Designing a nanobody against a Rhodobacterales nitrate reductase

The site on this nitrate reductase from Rhodobacterales poses a mixed chemical problem. Its strands and loops offer hydrophobic side chains, which gain from being shielded from water, but lysines, arginines and glutamate lie close by and are costly to bury without a partner. A binder has to cover the one kind of surface while accommodating the other.

The target sequence, possibly a single domain of the enzyme, is: MTNTNAVETAKTLWHKQRVKRLVRSRLGQGTPCLVFVCETVCTDRDCPGPAIEVRVVDLGLRERRFSIHKPLSGVAAADITAAL

The starting nanobody (VHH) is: QVQLVESGGGLVQAGDSLRLSCAASGRTSNTLLAGWFRQALGKEREFVAVIIYIDDSIYYTDSVKGRFTISRDNAKNTVYLQMNSLKPEDTAVYYCARLISDDDDIEFADEPTIYWGQGTQVTVSS

Structure prediction before any mutation:
């Protein structure tokens, strides 16, 4: 299984892990939390196109959600800082 | 789709023990986290004990460390809280909760749902 689907799946996983790592670094070390990243599409007229939704769940199950209106592969540390 | 039912609460004296059970029904194979939370009168709900299912990490809030033990029995789809050396400060409604992914592929489990039980009262008299 060396075709395009396997390569794209591996890239997606790598980028999700990268974004989760960026989020955790901005929240500080030693703060246990679960970070979830999903790809989505923004349909607002102001920001149509690929986006991600980030969910941060702490041990109290308190949830913080924010969106970054870029494709997953284009999300950078500055985007995380601005959204937090 | 998932229902959680707590049991084992009651009125006890300081120093006593209680064991809470949280039986789950429905599809729980993709559980990411299960835990116990409590809410005392006039206070916000706080976590008490949590298991992270991926690596079996267990966390306790400081005030219960050494006295409470969380465990699970996957065959019975049940999570337990053993509460020893109970204090009046432990008086609260205790809730169980599970964070469950709807994605069968655990590497892409990024859209979890939180399910809560209805709660069970624990009252510790001095």
């Amino acid at each position: 299984m060396t075709n395009t689907n396997a390569v794209e799946t591996a890239k997606t996983l790598w980028h999700k892990q990268r974004v989760k790592r960026l989020v955790r670094s901005r929240l500080g070390q030693g703060t246990p939390c679960l970070v979830f990243v999903c790809e989505t599409v923004c349909t607002d007229r102001d920001c149509p196109g690929p986006a991600i939704e980030v969910r941060v769940v702490d041990l109290g199950l308190r949830e913080r959600r924010f969106s970054i209106h870029k494709p997953l592969s284009g999300v950078a540390a500055a985007d995380i800082t601005a959204a937090l | 789709q998932v229902q959680l039912v707590e049991s084992g609460g009651g009125l006890v004296q300081a120093g006593d023990s209680l064991r809470l059970s949280c039986a789950a029904s429905g599809r729980t194979s993709n559980t990411l986290l299960a835990g116990w939370f409590r809410q005392a009168l006039g206070k916000e709900r706080e976590f008490v004990a949590v298991i992270i299912y991926i690596d079996d990490s267990i966390y306790y809030t400081d005030s219960v460390k050494g006295r409470f033990t969380i465990s699970r029995d996957n065959a019975k789809n049940t999570v337990y809280l053993q509460m020893n050396s109970l204090k009046p400060e432990d008086t609260a409604v205790y809730y169980c909760a599970r964070l469950i992914s709807d994605d069968d592929d655990i590497e892409f489990a990024d859209e979890p749902t939180i399910y809560w039980g209805q709660g069970t009262q624990v009252t510790v008299s001095s």

Residues are numbered sequentially along each chain, not by an antibody scheme. Nothing here was measured at the bench: the structures and the effects on binding are all computational predictions.

At the start, the nanobody's CDR1 leucines L32 and L33 lie against target F36, L34 and L61. Its framework and CDR2 surround the target loop carrying L59, G60 and L61, while CDR3 reaches target F36, R55 and K16. Each design is made from, and compared with, the best one so far, called the reference.

1. D110G, in CDR3, gives a predicted loss. The aspartate forms a salt bridge with target K16, and with glycine in its place the model finds no reliable binding arrangement. Glycine both removes the side chain and loosens the backbone, so this design cannot tell us whether the charge itself is what matters. The starting nanobody remains the reference.

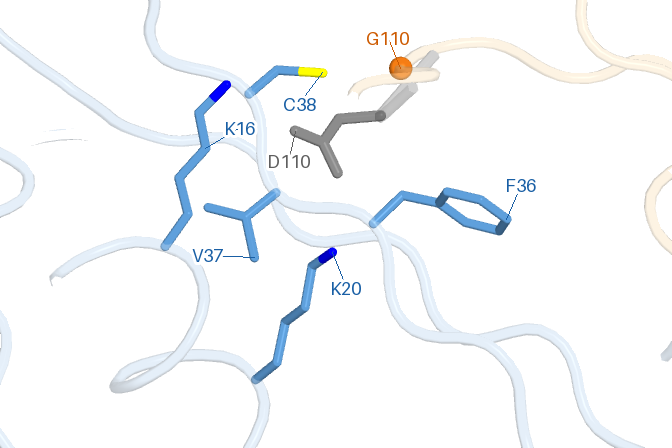
D110G is shown with target K16, K20, F36, V37 and C38, with the old side chain in gray, the new one in orange and target residues in blue. Dashes in these pictures mark polar contacts in a single prediction; a bond that most other predictions lack is treated as absent in the text.

2. With V50I, in CDR2, predicted binding is reduced. The valine rests against target L59, whereas the isoleucine variant cannot be placed on the target with confidence. Both side chains are hydrophobic and beta-branched, which suggests there is little room for the extra carbon. V50 stays.

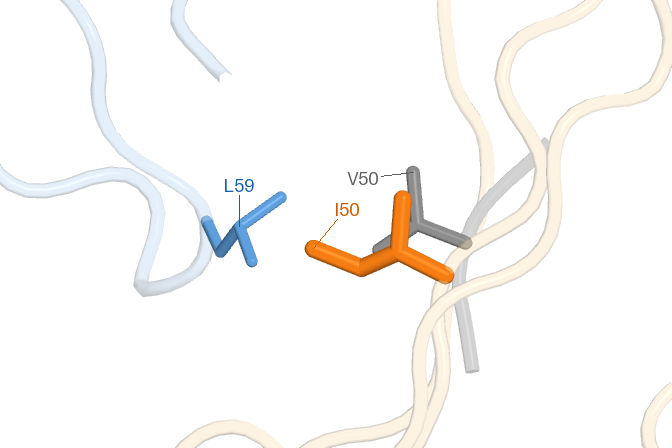
V50I is shown beside target L59.

3. E107Y, in CDR3, outperforms the reference in silico. The glutamate only grazes L13 on the target helix, while the tyrosine settles against it. An aromatic ring is a more natural partner for leucine than a carboxylate is, and the added nonpolar contact probably accounts for the improvement. This design becomes the reference.

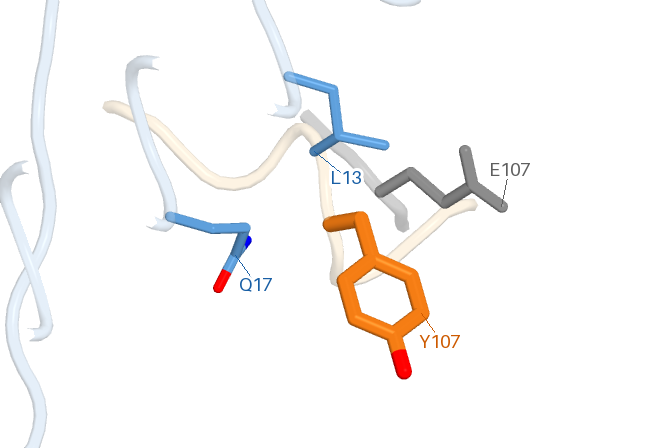
E107Y is shown with target L13 and Q17.

4. L33W, in CDR1, produces a large predicted loss. The leucine touches both L34 and L61 of the target, and with tryptophan there the modelled complex becomes uncertain. The position seems to need a particular shape, which a broad, rigid indole does not supply despite being hydrophobic. The edit is dropped.

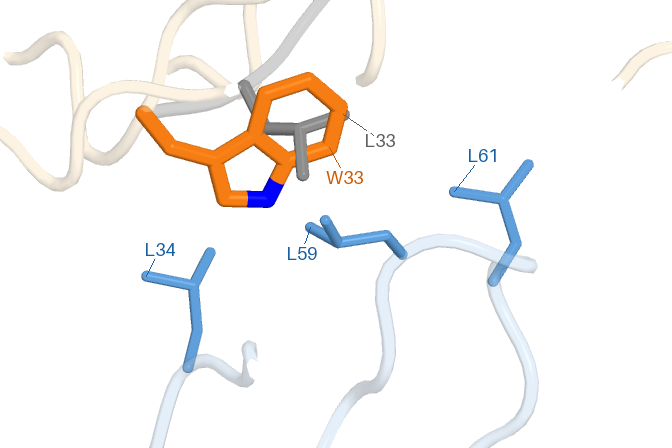
L33W is shown with target L34, L59 and L61.

5. I52V+Y59H, both in CDR2, leaves predicted binding essentially unchanged. Binder I52 has only a glancing contact with target L59, and valine is similarly marginal against target L34 and L59. Binder Y59 covers target P32 and L59, of which histidine keeps just the leucine. The smaller pair is tolerated here, perhaps because a ring still lies over that leucine, but it does not replace the reference.

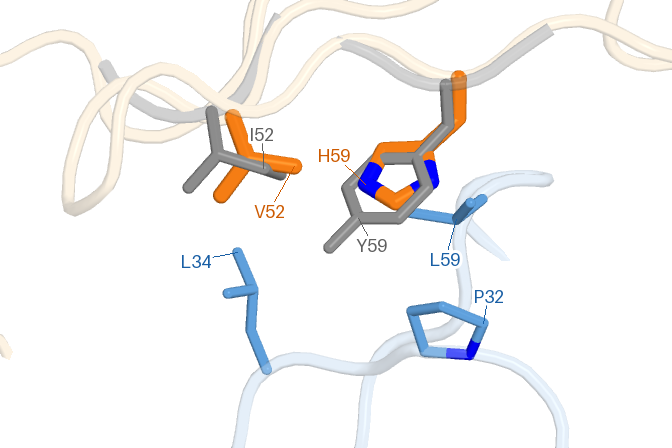
I52V+Y59H is shown with target P32, L34 and L59.

6. V50I, now on the reference carrying Y107, is a much poorer predicted binder. Once again, a valine in contact with target L59 gives way to an isoleucine for which no convincing complex emerges. The same direction on two backgrounds strengthens the inference that this CDR2 position is tight, and valine is retained.

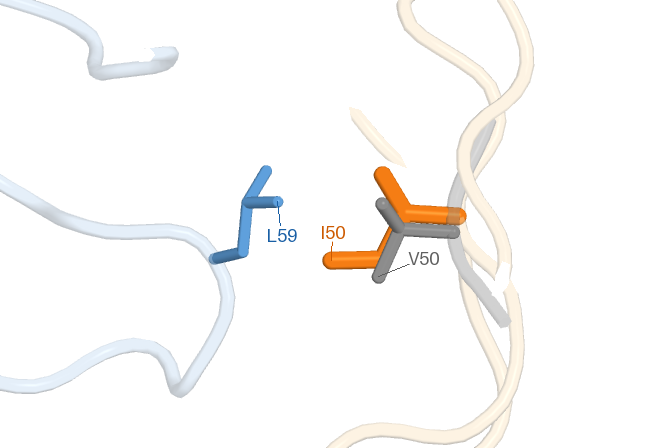
V50I is shown next to target L59.

7. D110P+E111D, in CDR3, underperforms badly in silico. In the reference, D110 pairs with target K16 and leans on C38, while E111 just brushes target C38 and R55. The variant has no dependable placement. Proline removes a charge and constrains the backbone, and aspartate shortens the neighbouring acid; either could upset the loop, and neither is kept.

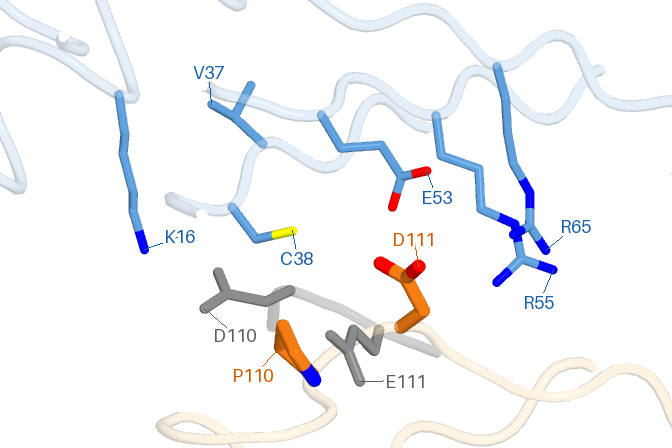
D110P+E111D is shown with target K16, V37, C38, E53, R55 and R65.

8. Y59W, in CDR2, gives a predicted gain. The tryptophan has the same partners as the tyrosine, target P32 and L59, so no new contact explains the result. Plausibly the larger ring covers them more completely, since proline and leucine both sit well against a flat aromatic face. W59 joins Y107 in the new reference.

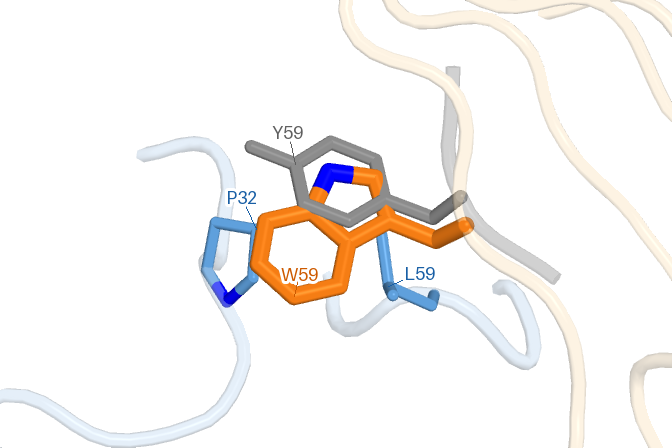
Y59W is shown with target P32 and L59.

9. For L33I+L99F, in CDR1 and CDR3 respectively, predicted binding is sharply reduced. The original leucines meet target L34 and L61 (from position 33) and F36 (from position 99). The variant docks differently, with I33 against target A10 and W14, and F99 against target V7, A10 and K11. Altered side-chain shapes may have spoiled the fit to the original patch, although the two edits cannot be separated. Both leucines stay.

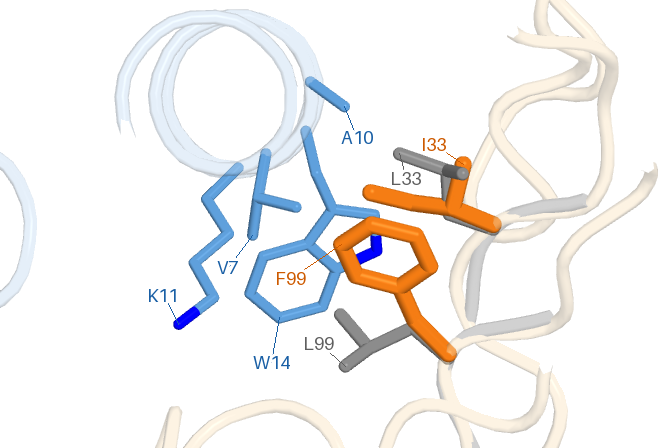
L33I+L99F is shown with target V7, A10, K11 and W14, with the old binder laid onto the new pose.

10. I52V on its own, in CDR2, is a poorer predicted binder. In the reference carrying W59, I52 makes proper contact with target P32 and L59, whereas valine only skims target L34 and L59. This edit was part of a neutral pair in design 5, when the isoleucine was hardly engaged. Its extra carbon apparently counts once it reaches the target, though histidine could also have masked a cost earlier. I52 is kept.

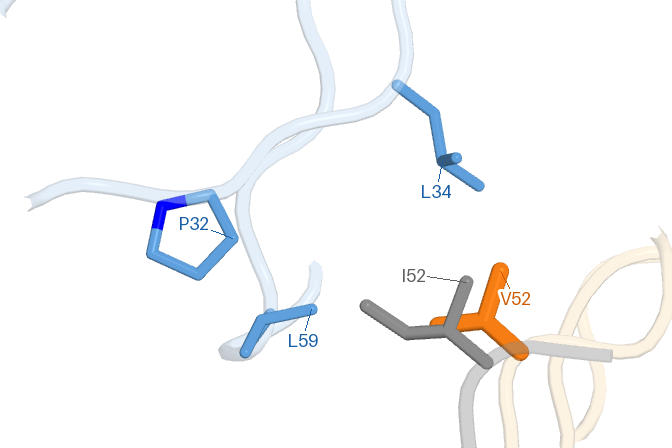
I52V is shown with target P32, L34 and L59.

11. L32I+W59G, in CDR1 and CDR2, brings a large predicted loss. Binder L32 lies on target F36 and binder W59 on target P32 and L59, and after the edits the model cannot settle on a complex. Deleting the whole indole is the obvious suspect, given design 8, but the changed branching at position 32 may contribute. The reference stands.

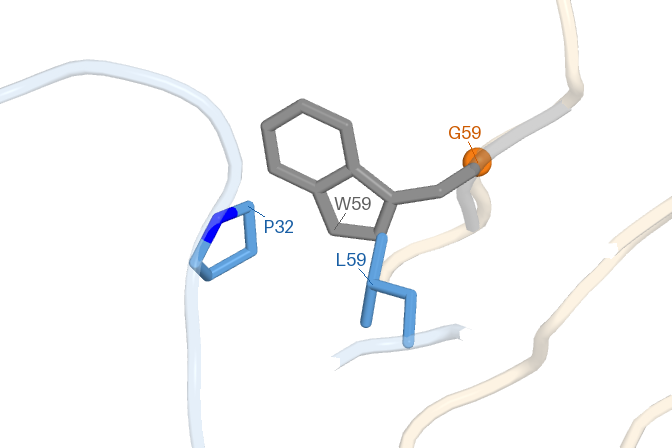
W59G is shown with target P32 and L59, with the variant laid onto the earlier design's pose.

12. D110T+I114N, both in CDR3, performs about as well as the reference in silico. Threonine trades the salt bridge to target K16 for faint contacts with K16, F36, V37, C38 and R55. Asparagine only grazes target L61, which the isoleucine covered, and binder E111 loses its contact with target C38. The contacts do not explain why these losses cost so little, but the salt bridge is evidently dispensable in this combination. The edits are not carried forward.

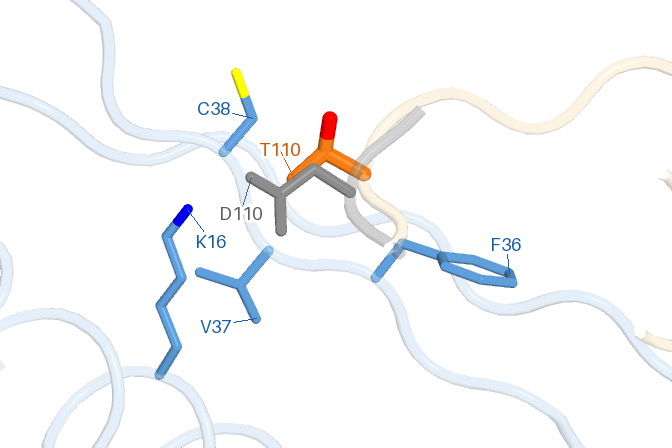
D110T is shown with target K16, F36, V37 and C38.

13. D110E+I114M, at the same CDR3 positions, is a far poorer predicted binder. The reference's links to target K16 and L61 give way to a complex too uncertain to interpret. Although charge and hydrophobicity are both conserved, the new side chains are longer and more flexible. Set beside design 12, this suggests that compactness matters more than chemical class at one or both positions. Neither edit is adopted.

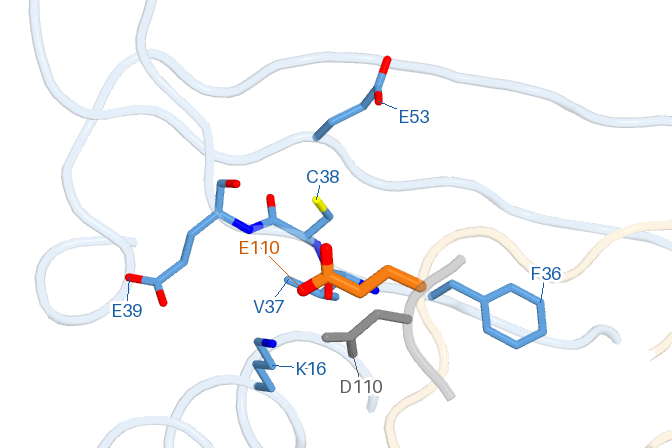
D110E is shown with target K16, F36, V37, C38, E39 and E53, with the variant laid onto the earlier design's pose.

14. With L33Q+I114L, in CDR1 and CDR3, predicted binding is greatly reduced. Both original residues touch target L61, and L33 also reaches target L34; the variant yields no trustworthy arrangement. A polar amide between two leucines is a likely liability, though I114L may share the responsibility. Every design that replaces binder L33 has so far fared much worse, and the reference is unchanged.

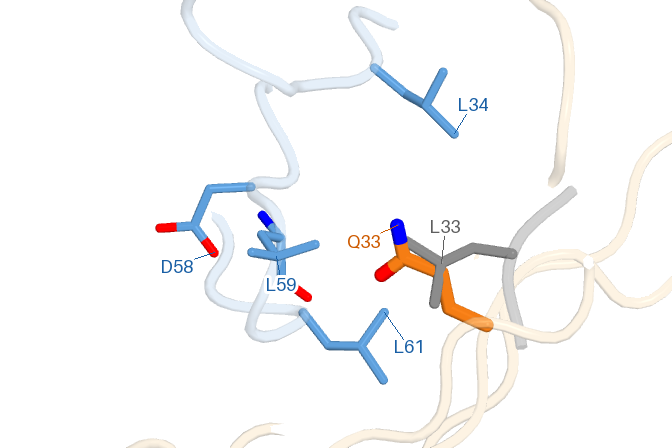
L33Q is shown with target L34, D58, L59 and L61.

15. I106Y+P112Y, both in CDR3, improves predicted binding. I106 has no persistent contact with the target, but Y106 lies against target L34, V35 and F36, hydrogen-bonds to R24 and the V35 backbone, and makes a backbone hydrogen bond with K20. P112 touches target F36 and has a backbone hydrogen bond with R55; Y112 instead spreads over F36, R55 and V57 and hydrogen-bonds to E63. Elsewhere, binder L99 shifts from target F36 to L34 and V57, and binder Y107 gains a backbone hydrogen bond with target Q17. Tyrosine seems well matched to this mixed surface, offering a ring to the nonpolar strands and a hydroxyl to polar groups. The credit belongs to the pair, and both enter the reference.

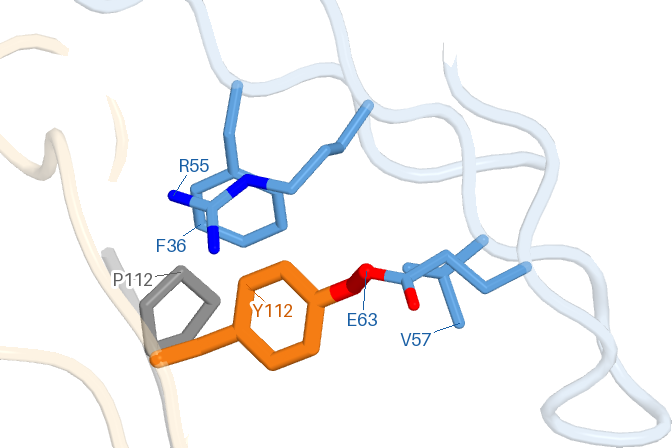
P112Y is shown with target F36, R55, V57 and E63.

16. Y106Q, in CDR3, underperforms in silico. Glutamine makes no lasting contact with the target, giving up the tyrosine's interactions with K20, R24, L34, V35 and F36. Binder Y107 also lets go of target Q17, and binder A109 of target F36. Hydrogen-bonding capacity alone is apparently not enough, and the tyrosine may anchor this whole stretch of loop. Y106 stays.

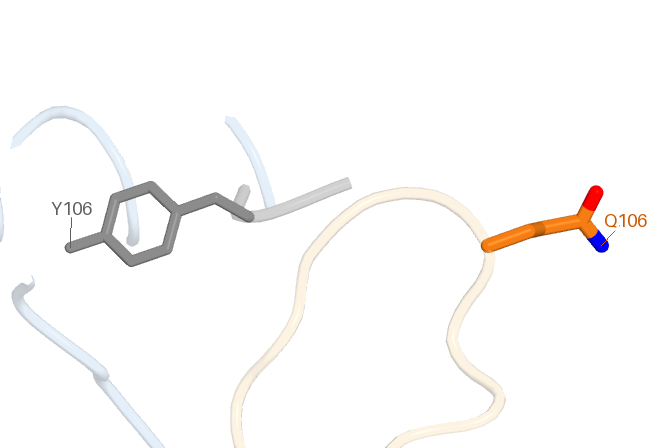
Y106Q is shown with the old binder laid onto the new pose, and no target residue is close enough to be drawn.

17. Y106H+Y112F, in CDR3, results in a predicted loss. Histidine disengages from the target just as glutamine did, and the same contacts of binder Y107 and A109 disappear. Phenylalanine preserves the contacts with target F36, R55 and V57 but has no hydroxyl for E63. Position 106 could account for the decline, with the smaller ring failing to span strand and helix, so the value of the E63 bond remains unresolved. Both tyrosines are retained.

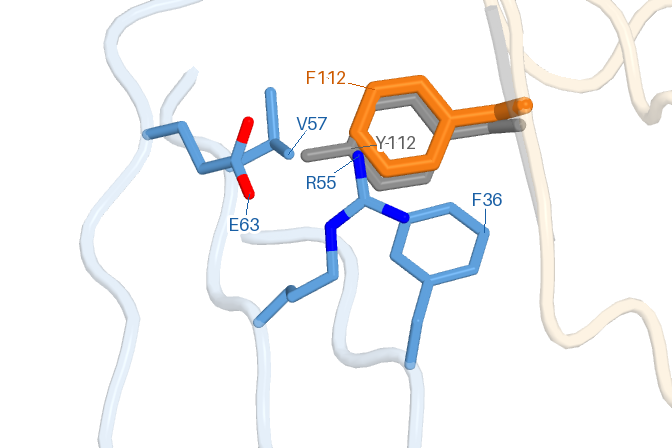
Y112F is shown with target F36, R55, V57 and E63.

18. Y112L, in CDR3, causes a steep predicted loss. The tyrosine covers target F36, R55 and V57 and bonds to E63, while the leucine variant has no well-defined binding mode. Because phenylalanine kept the complex together in design 17, the flat ring looks more important than the hydroxyl. Proline served in earlier references, so the requirement may be particular to this version of the loop. The edit is discarded.

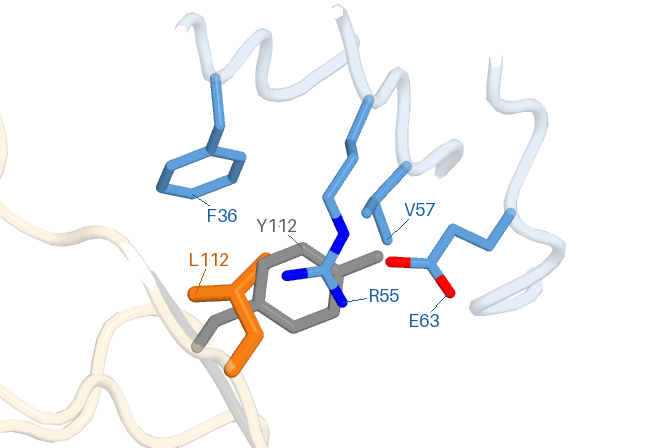
Y112L is shown with target F36, R55, V57 and E63.

19. A109P, in CDR3, is a poorer predicted binder. Proline keeps the alanine's contact with target F36 but loses its backbone hydrogen bond with K20. Binder F108 and D110 gain contacts with target Q17 and K16, respectively, yet binder Y106 loses its hydrogen bonds with target K20 and R24, and binder I52 leaves target L59. The rigid ring probably reshapes the loop at the expense of its polar links to the helix. A109 remains.

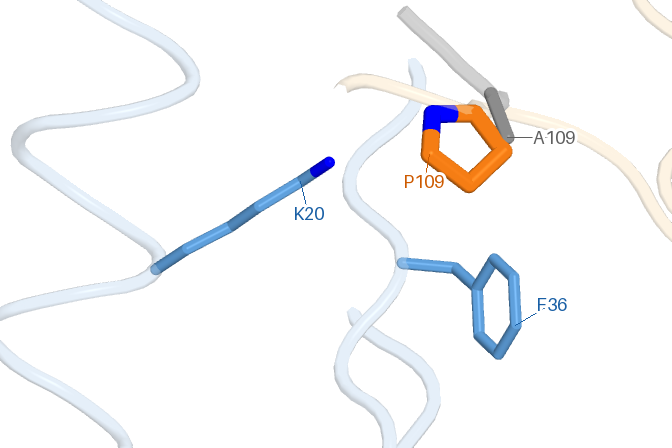
A109P is shown with target K20 and F36.

The best design overall is design 15, which carries Y59W+I106Y+E107Y+P112Y relative to the start. It is a far better predicted binder than the starting nanobody, although confidence in its modelled interface is only moderate.

Its sequence is: QVQLVESGGGLVQAGDSLRLSCAASGRTSNTLLAGWFRQALGKEREFVAVIIYIDDSIWYTDSVKGRFTISRDNAKNTVYLQMNSLKPEDTAVYYCARLISDDDDYYFADEYTIYWGQGTQVTVSS

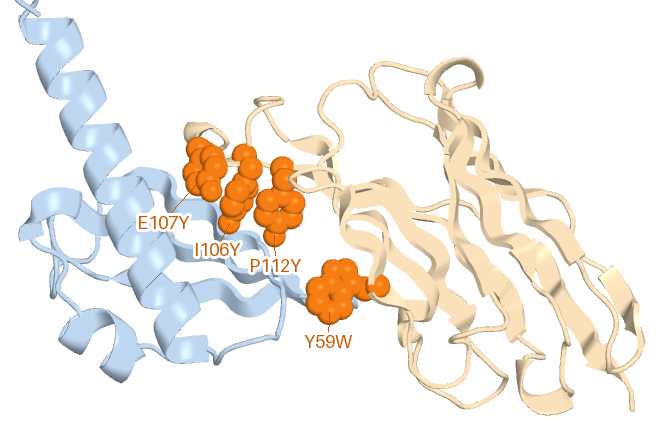
The final complex is shown with the target in pale blue, the binder in pale orange and the side chains that differ from the start as orange spheres.

For this target, the predictions favor close-fitting hydrophobic side chains over the strands and loops, bordered by aromatic residues that can also reach polar groups. On the binder, that means leucine at 33 against target L34 and L61, isoleucine at 52 and tryptophan at 59 over target P32 and L59, and a small valine at 50. Binder L32 and L99 add nonpolar contacts, as do framework F37, F47 and W116, though none of these was tested alone. In CDR3, the predictions favor tyrosine at 106 to link target L34, V35 and F36 with K20 and R24, tyrosine at 107 beside the helix, and an aromatic ring at 112 across target F36, R55 and V57, with tyrosine also reaching E63. Binder positions 110 and 114 appear to accept compact side chains without strictly requiring the salt bridge to target K16. The predictions argue against extra bulk at 50, replacing the leucine at 33, smaller side chains at 52 or 106, leucine at 112, and backbone-altering edits such as proline at 109 or glycine at 110.